# Antibody Fv design against a Woesearchaeota DUF4258 protein

An arginine on a helix of the target sat where the two chains of the starting antibody Fv met, paired with a glutamate from each. The target was a DUF4258 domain-containing protein from a Candidatus Woesearchaeota archaeon, possibly a single domain of it. All structures and binding effects here came from computation, not experiment.

Target: MMGGIYTTRPIKEIGSKAFRRLLKGREIAVSSHALDHIERKERKIFKEEELIRIAGKDNPRKCHLQENGRYSAYYRKPGGYTKIVIELENDNAVIVSFMNVIELPKIR

Starting design: VH: QVQLLQGGAGLLKPSETLSLTCAVYGGLFSRYIWSWIRQPPGKGLEWIGEIMDEDTTNYNPSLESRISISVDTSKNQVFLRVRFVTAADTAVYFCSGEYEDPSSDDDTEIWGQGTMVTVSS VL: DIVMTQSPLSLPVTPGEPASISCRSSQSMLSYGIPELLVWYLQKPGQAPHLLIYLASSRASGVPGRFSGSGSGTDFTLKISRVEVEDVGVYYCMQEDARPDTFGQGTKLEIK

H: and L: mark the binder's heavy and light chains, each numbered sequentially, and unprefixed residues belong to the target. The arginine, R21, lay in a basic surface that included K12, K17, R20, K24, K57, R61 and R76. Each round edited the baseline, the best design up to that point.

1. The H:Y32F, H:D105V, L:Y32G variant was predicted to be less able to bind the target. Glycine removed the CDR-L1 ring that had packed on I11 and L65, and valine lost the faint contact of H:D105 with K24. H:F32 grazed N59 as the tyrosine had. The lost packing was a plausible cause, though the edits were not separated.

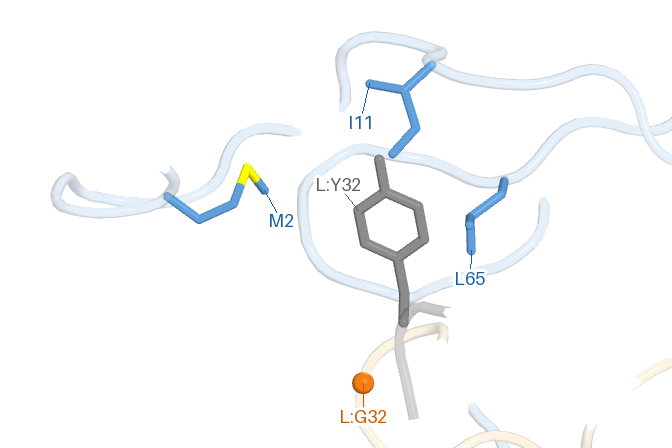
L:Y32G near target M2, I11 and L65, with the old side chain gray, the new one orange and target residues blue. Throughout, dashed lines are the polar contacts of just the one model drawn; some don't hold up in repeat predictions, and the text doesn't count them.

2. H:D53W with L:R99N likely made a poorer binder than the baseline. In CDR-H2, tryptophan traded a salt bridge with R61 for packing on D58 and R61 and a hydrogen bond to the N59 backbone. L:N99 lost a marginal contact with G15. H:D55 picked up R61, but an acid at H:53 may still have suited this arginine better.

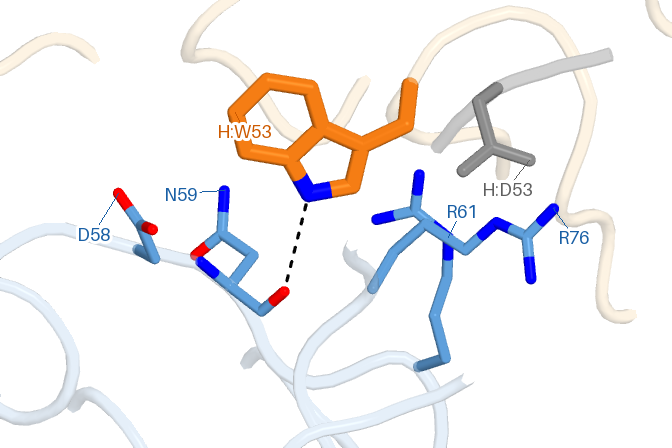
H:D53W with target D58, N59, R61 and R76.

3. With H:E50W, predicted affinity fell below the baseline. The CDR-H2 glutamate had only brushed K17, and tryptophan found no stable contact. Nearby, H:M52 shifted from S16 to P60. Losing a negative charge near the lysine, or crowding the loop, could have been responsible.

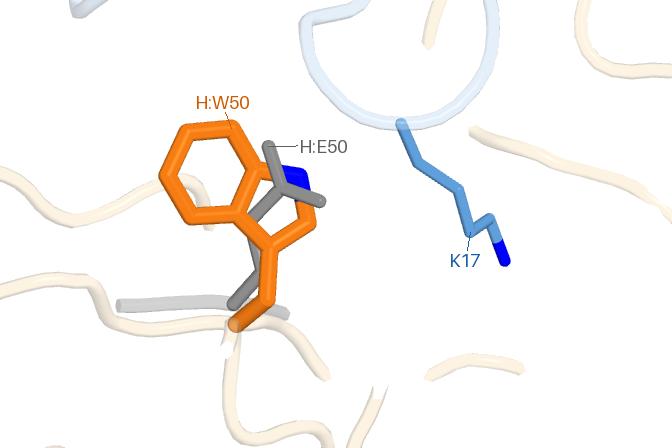
H:E50W with target K17.

4. The model indicated that L:L37I and L:L55Q together weakened the interface. Isoleucine packed on A18 just as leucine had, while the CDR-L2 residue L:55 moved from L22 to R21. Withdrawing a nonpolar partner from L22 may have been the cost.

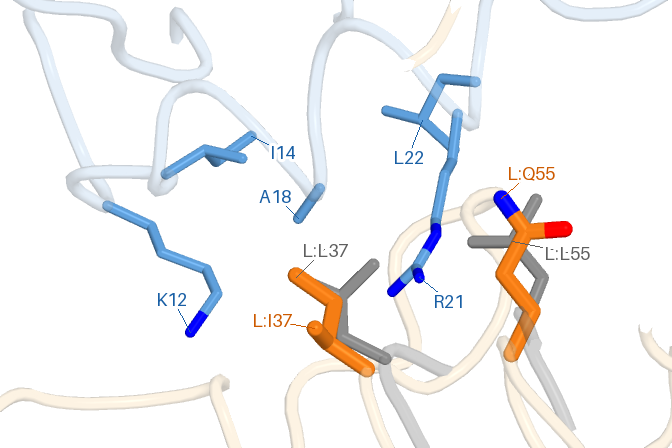
L:L37I and L:L55Q with target A18, R21 and L22.

5. Modeling suggested that, upon L:E96K, the binder lost much of its affinity. This CDR-L3 glutamate had packed on A18 and formed a salt bridge with R21. The variant could not be placed on the target with confidence, so repulsion between lysine and R21 remained a reasonable but unseen explanation.

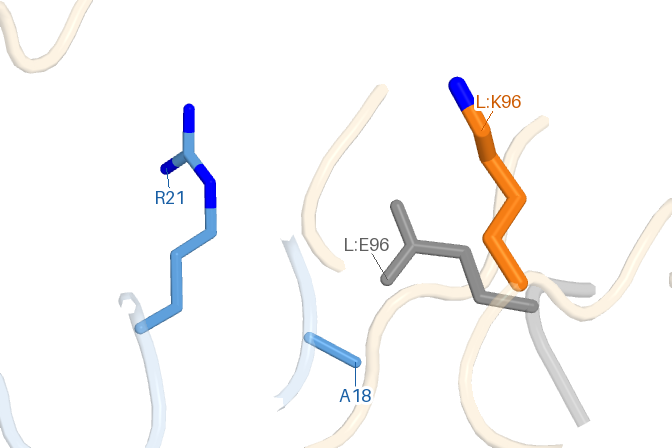
L:E96K with target A18 and R21.

6. The H:D55R, L:S31Y variant was expected to be better able to bind the target, and became the baseline. Tyrosine packed on K12, where serine had made no lasting contact. H:R55 gave up a salt bridge with R76 and packed against it despite their like charges, while H:E54 took over the bridge. That handover may have made the charge reversal affordable, but neither edit was tried alone.

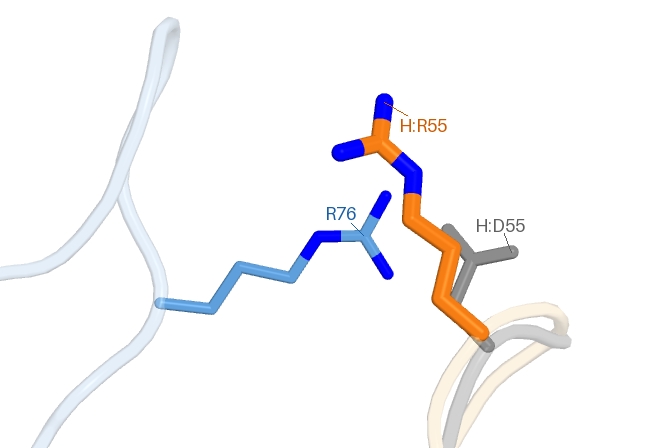
H:D55R with target R76.

7. L:I34L likely gave a better binder than the baseline and was carried forward. The CDR-L1 residue stayed on Y71 but exchanged K12 for G69. Its neighbor L:Y31 gained packing on I11 and L65, and H:T56 gained a hydrogen bond to R76, although some heavy-chain packing was lost. Moving the side chain's branch outward perhaps let the loop settle better on this nonpolar patch.

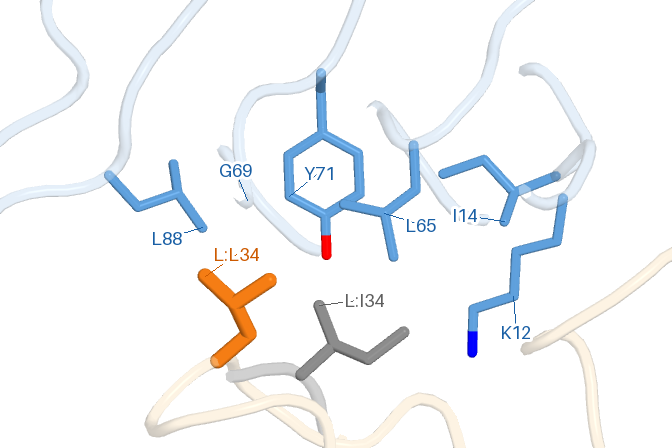
L:I34L with target K12, I14, L65, G69 and Y71.

8. With L:E96D, computed affinity dropped relative to the baseline. Aspartate kept the salt bridge with R21 and the contact with A18 but no longer packed on R21. Further along CDR-L3, L:A98 left K12 and L:R99 left E13. Charge alone seemed insufficient, and glutamate's extra reach probably mattered.

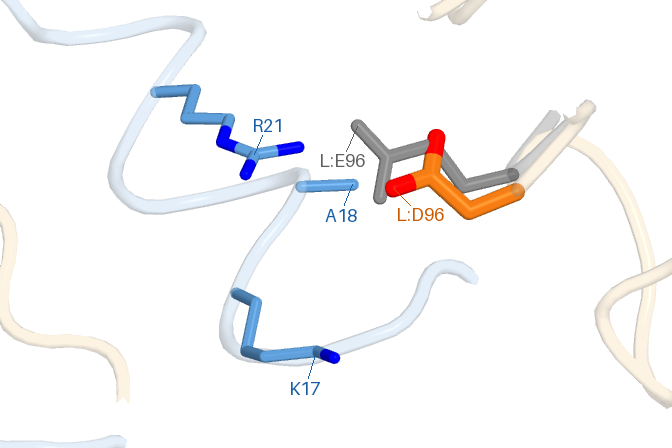
L:E96D with target K17, A18 and R21.

9. According to the model, H:D106N, L:L55Y and L:D97A greatly weakened the interface. No reliable bound arrangement emerged. In the baseline, L:D97 had a salt bridge with K12, H:D106 skimmed K24, and L:L55 lightly touched R21 and L22. Removing acids from opposite a basic surface was a likely liability, though the bulkier tyrosine could also have contributed.

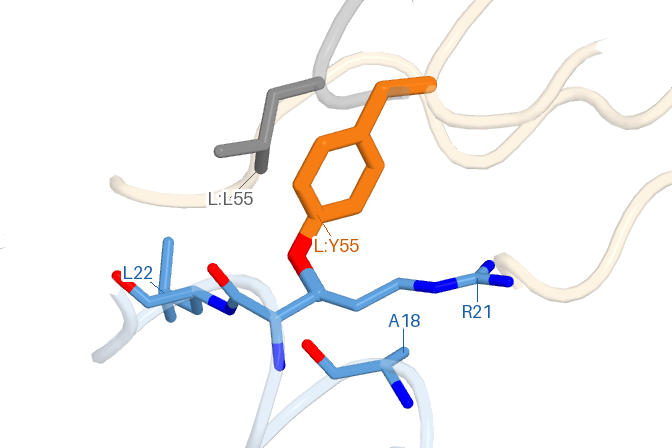
L:L55Y with target A18, R21 and L22.

10. Modeling suggested that, upon L:Y31Q and L:L55I, the binder lost affinity. L:Y31 had by then spread over I11, L65, E67 and G69 and hydrogen-bonded to the E67 backbone. Glutamine kept only L65, although L:Y32 took over the hydrogen bond. L:I55 was as peripheral as the leucine, so the missing ring seemed the likelier cause.

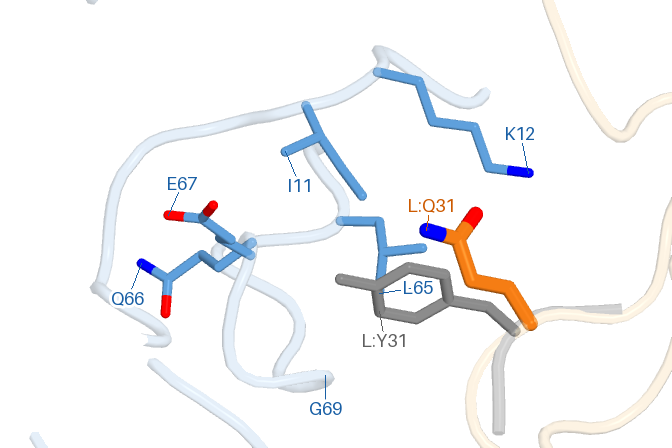
L:Y31Q with target I11, L65, E67 and G69.

11. The L:Y32F, L:V39A, L:E96D variant was predicted to bind less well. Without its hydroxyl, L:32 lost a hydrogen bond to Y6 and moved from M2 and Y6 onto I11, L65, E67 and G69, while L:Y31 let go of E67. L:39 remained at the fringe of R21. L:D96 again lost packing on R21 and, given round 8, might have explained the result by itself.

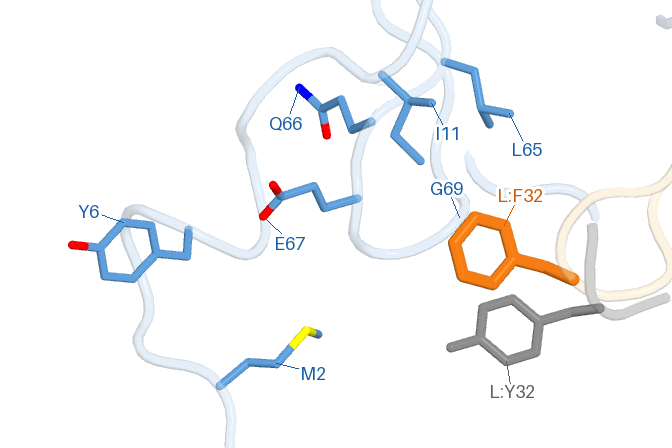
L:Y32F with target M2, Y6, I11, L65, E67 and G69.

12. H:M52I, H:E98F and L:A98K likely produced a better binder than the baseline, and all were kept. In CDR-H3, glutamate had packed only on K17, whereas phenylalanine lay against K17, R20 and R21. An aromatic face suits the long stems and cationic tips of such residues, making this a plausible but unisolated source of the gain. H:I52 stayed on R61, L:K98 lost alanine's contact with K12, and L:Y31 withdrew from I11, L65 and E67.

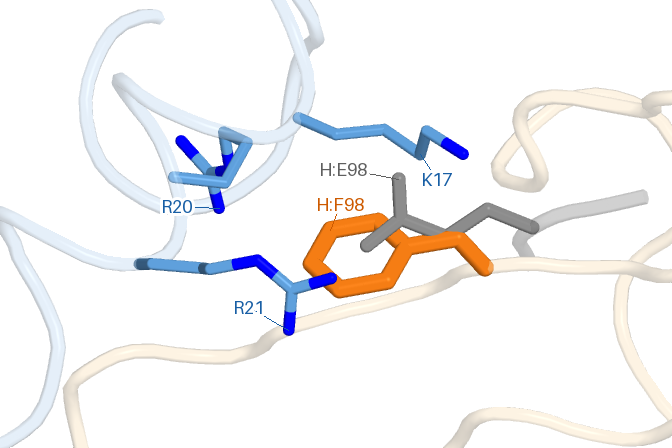
H:E98F with target K17, R20 and R21.

13. With H:I33Q and L:Y31S, predicted affinity fell far below the baseline. In CDR-H1, glutamine kept isoleucine's packing on S16, K17 and N59 and added hydrogen bonds to S16, N59 and the K17 backbone. Serine reduced the tyrosine's packing on K12 to a graze. The contacts did not readily explain so large a drop, although the new bonds may not have repaid the cost of burying an amide.

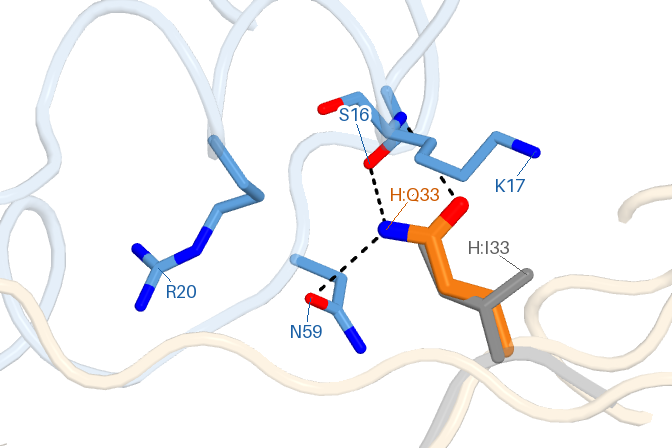
H:I33Q with target S16, K17, R20 and N59.

14. The model had H:I52V, H:D53L and H:S104E weakening the interface sharply. Leucine still packed on R61 but lost the aspartate's salt bridges with R61 and R76, and both H:R55 and H:T56 released R76. The shorter H:V52 only brushed its surroundings, and H:E104 lost a backbone hydrogen bond to K24. As in round 2, the missing acid at H:53 was a suspect.

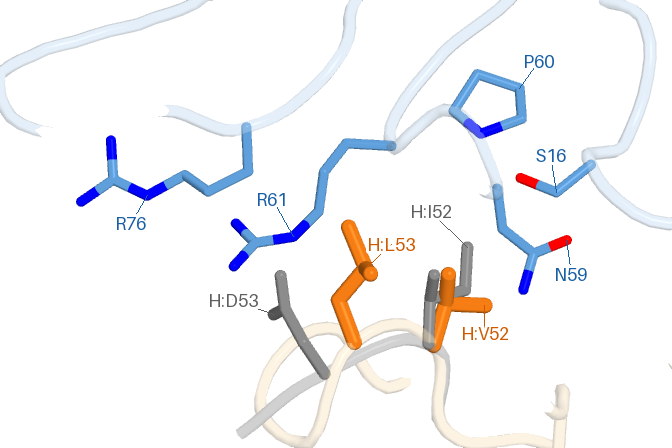
H:D53L and H:I52V with target S16, N59, P60, R61 and R76.

15. Modeling suggested that, upon H:F98W, H:P102A and L:L37K, the binder lost a great deal of affinity. Tryptophan held K17 and R20 but not R21. In CDR-H3, alanine gave up proline's packing on L23, and the backbone hydrogen bond moved from G25 to G56. L:K37 packed on I14 as well as A18, bringing a positive charge against nonpolar residues. Any of these changes could have contributed.

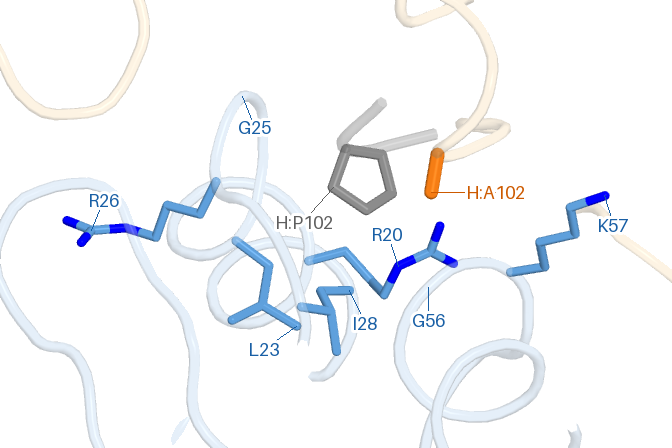
H:P102A with target L23, G25, G56 and K57.

16. The H:I52Y, H:T56Q, L:Y31Q variant was expected to be far less able to bind the target. H:Y52 traded packing on R61 for S16, N59 and P60, with hydrogen bonds to S16 and the P60 and R61 backbone. H:Q56 switched its hydrogen bond from R76 to R61, and H:D53 lost its bridge with R61. L:Q31 hydrogen-bonded to K12 instead of packing on it. The new bonds apparently did not offset the displaced contacts.

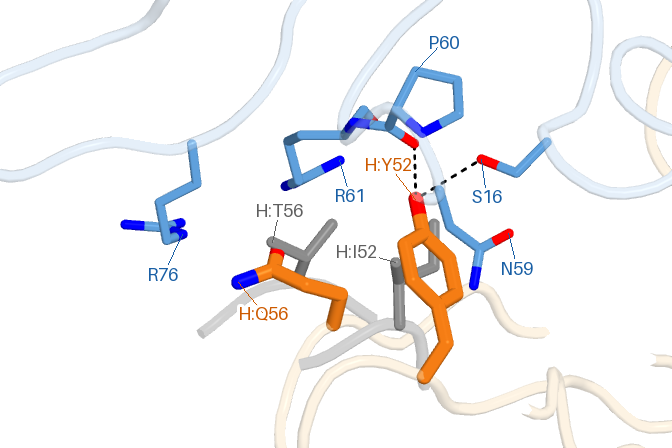
H:I52Y and H:T56Q with target S16, N59, P60, R61 and R76.

The best design came from round 12 and carried H:M52I, H:D55R, H:E98F, L:S31Y, L:I34L and L:A98K. It was predicted to bind far better than the start, with a confidently modeled interface.

Final design: VH: QVQLLQGGAGLLKPSETLSLTCAVYGGLFSRYIWSWIRQPPGKGLEWIGEIIDERTTNYNPSLESRISISVDTSKNQVFLRVRFVTAADTAVYFCSGFYEDPSSDDDTEIWGQGTMVTVSS VL: DIVMTQSPLSLPVTPGEPASISCRSSQSMLYYGLPELLVWYLQKPGQAPHLLIYLASSRASGVPGRFSGSGSGTDFTLKISRVEVEDVGVYYCMQEDKRPDTFGQGTKLEIK

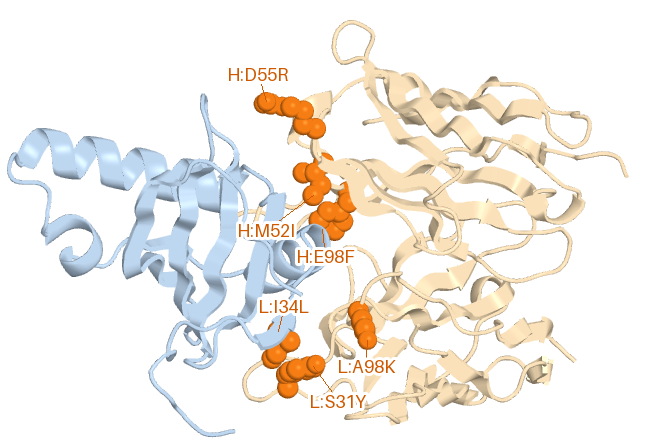
The final complex, with the target pale blue, the binder pale orange and side chains that differ from the start as orange spheres.

The predictions favored acids placed against the target's basic residues, supported by close packing. The clearest case was glutamate at L:96 for R21, where both aspartate and lysine fared worse. Replacing H:E50 with tryptophan was also unfavorable. Evidence from combined edits supported aspartate at H:53 for R61 and R76, and at L:97 for K12. Acids in CDR-H3 completed the pairing with R21, K24 and K57.

For packing, the predictions preferred leucine over isoleucine at L:34, beside L65 and Y71. With less certainty, they favored phenylalanine at H:98 across K17, R20 and R21, tyrosine at L:31 on K12, proline at H:102 by L23 and G25, and mid-sized aliphatic side chains at H:33, H:52, L:37 and L:55. They argued against removing a paired acid unless a neighbor took over, introducing bulky rings into CDR-H2, and exchanging nonpolar packing for extra hydrogen bonds.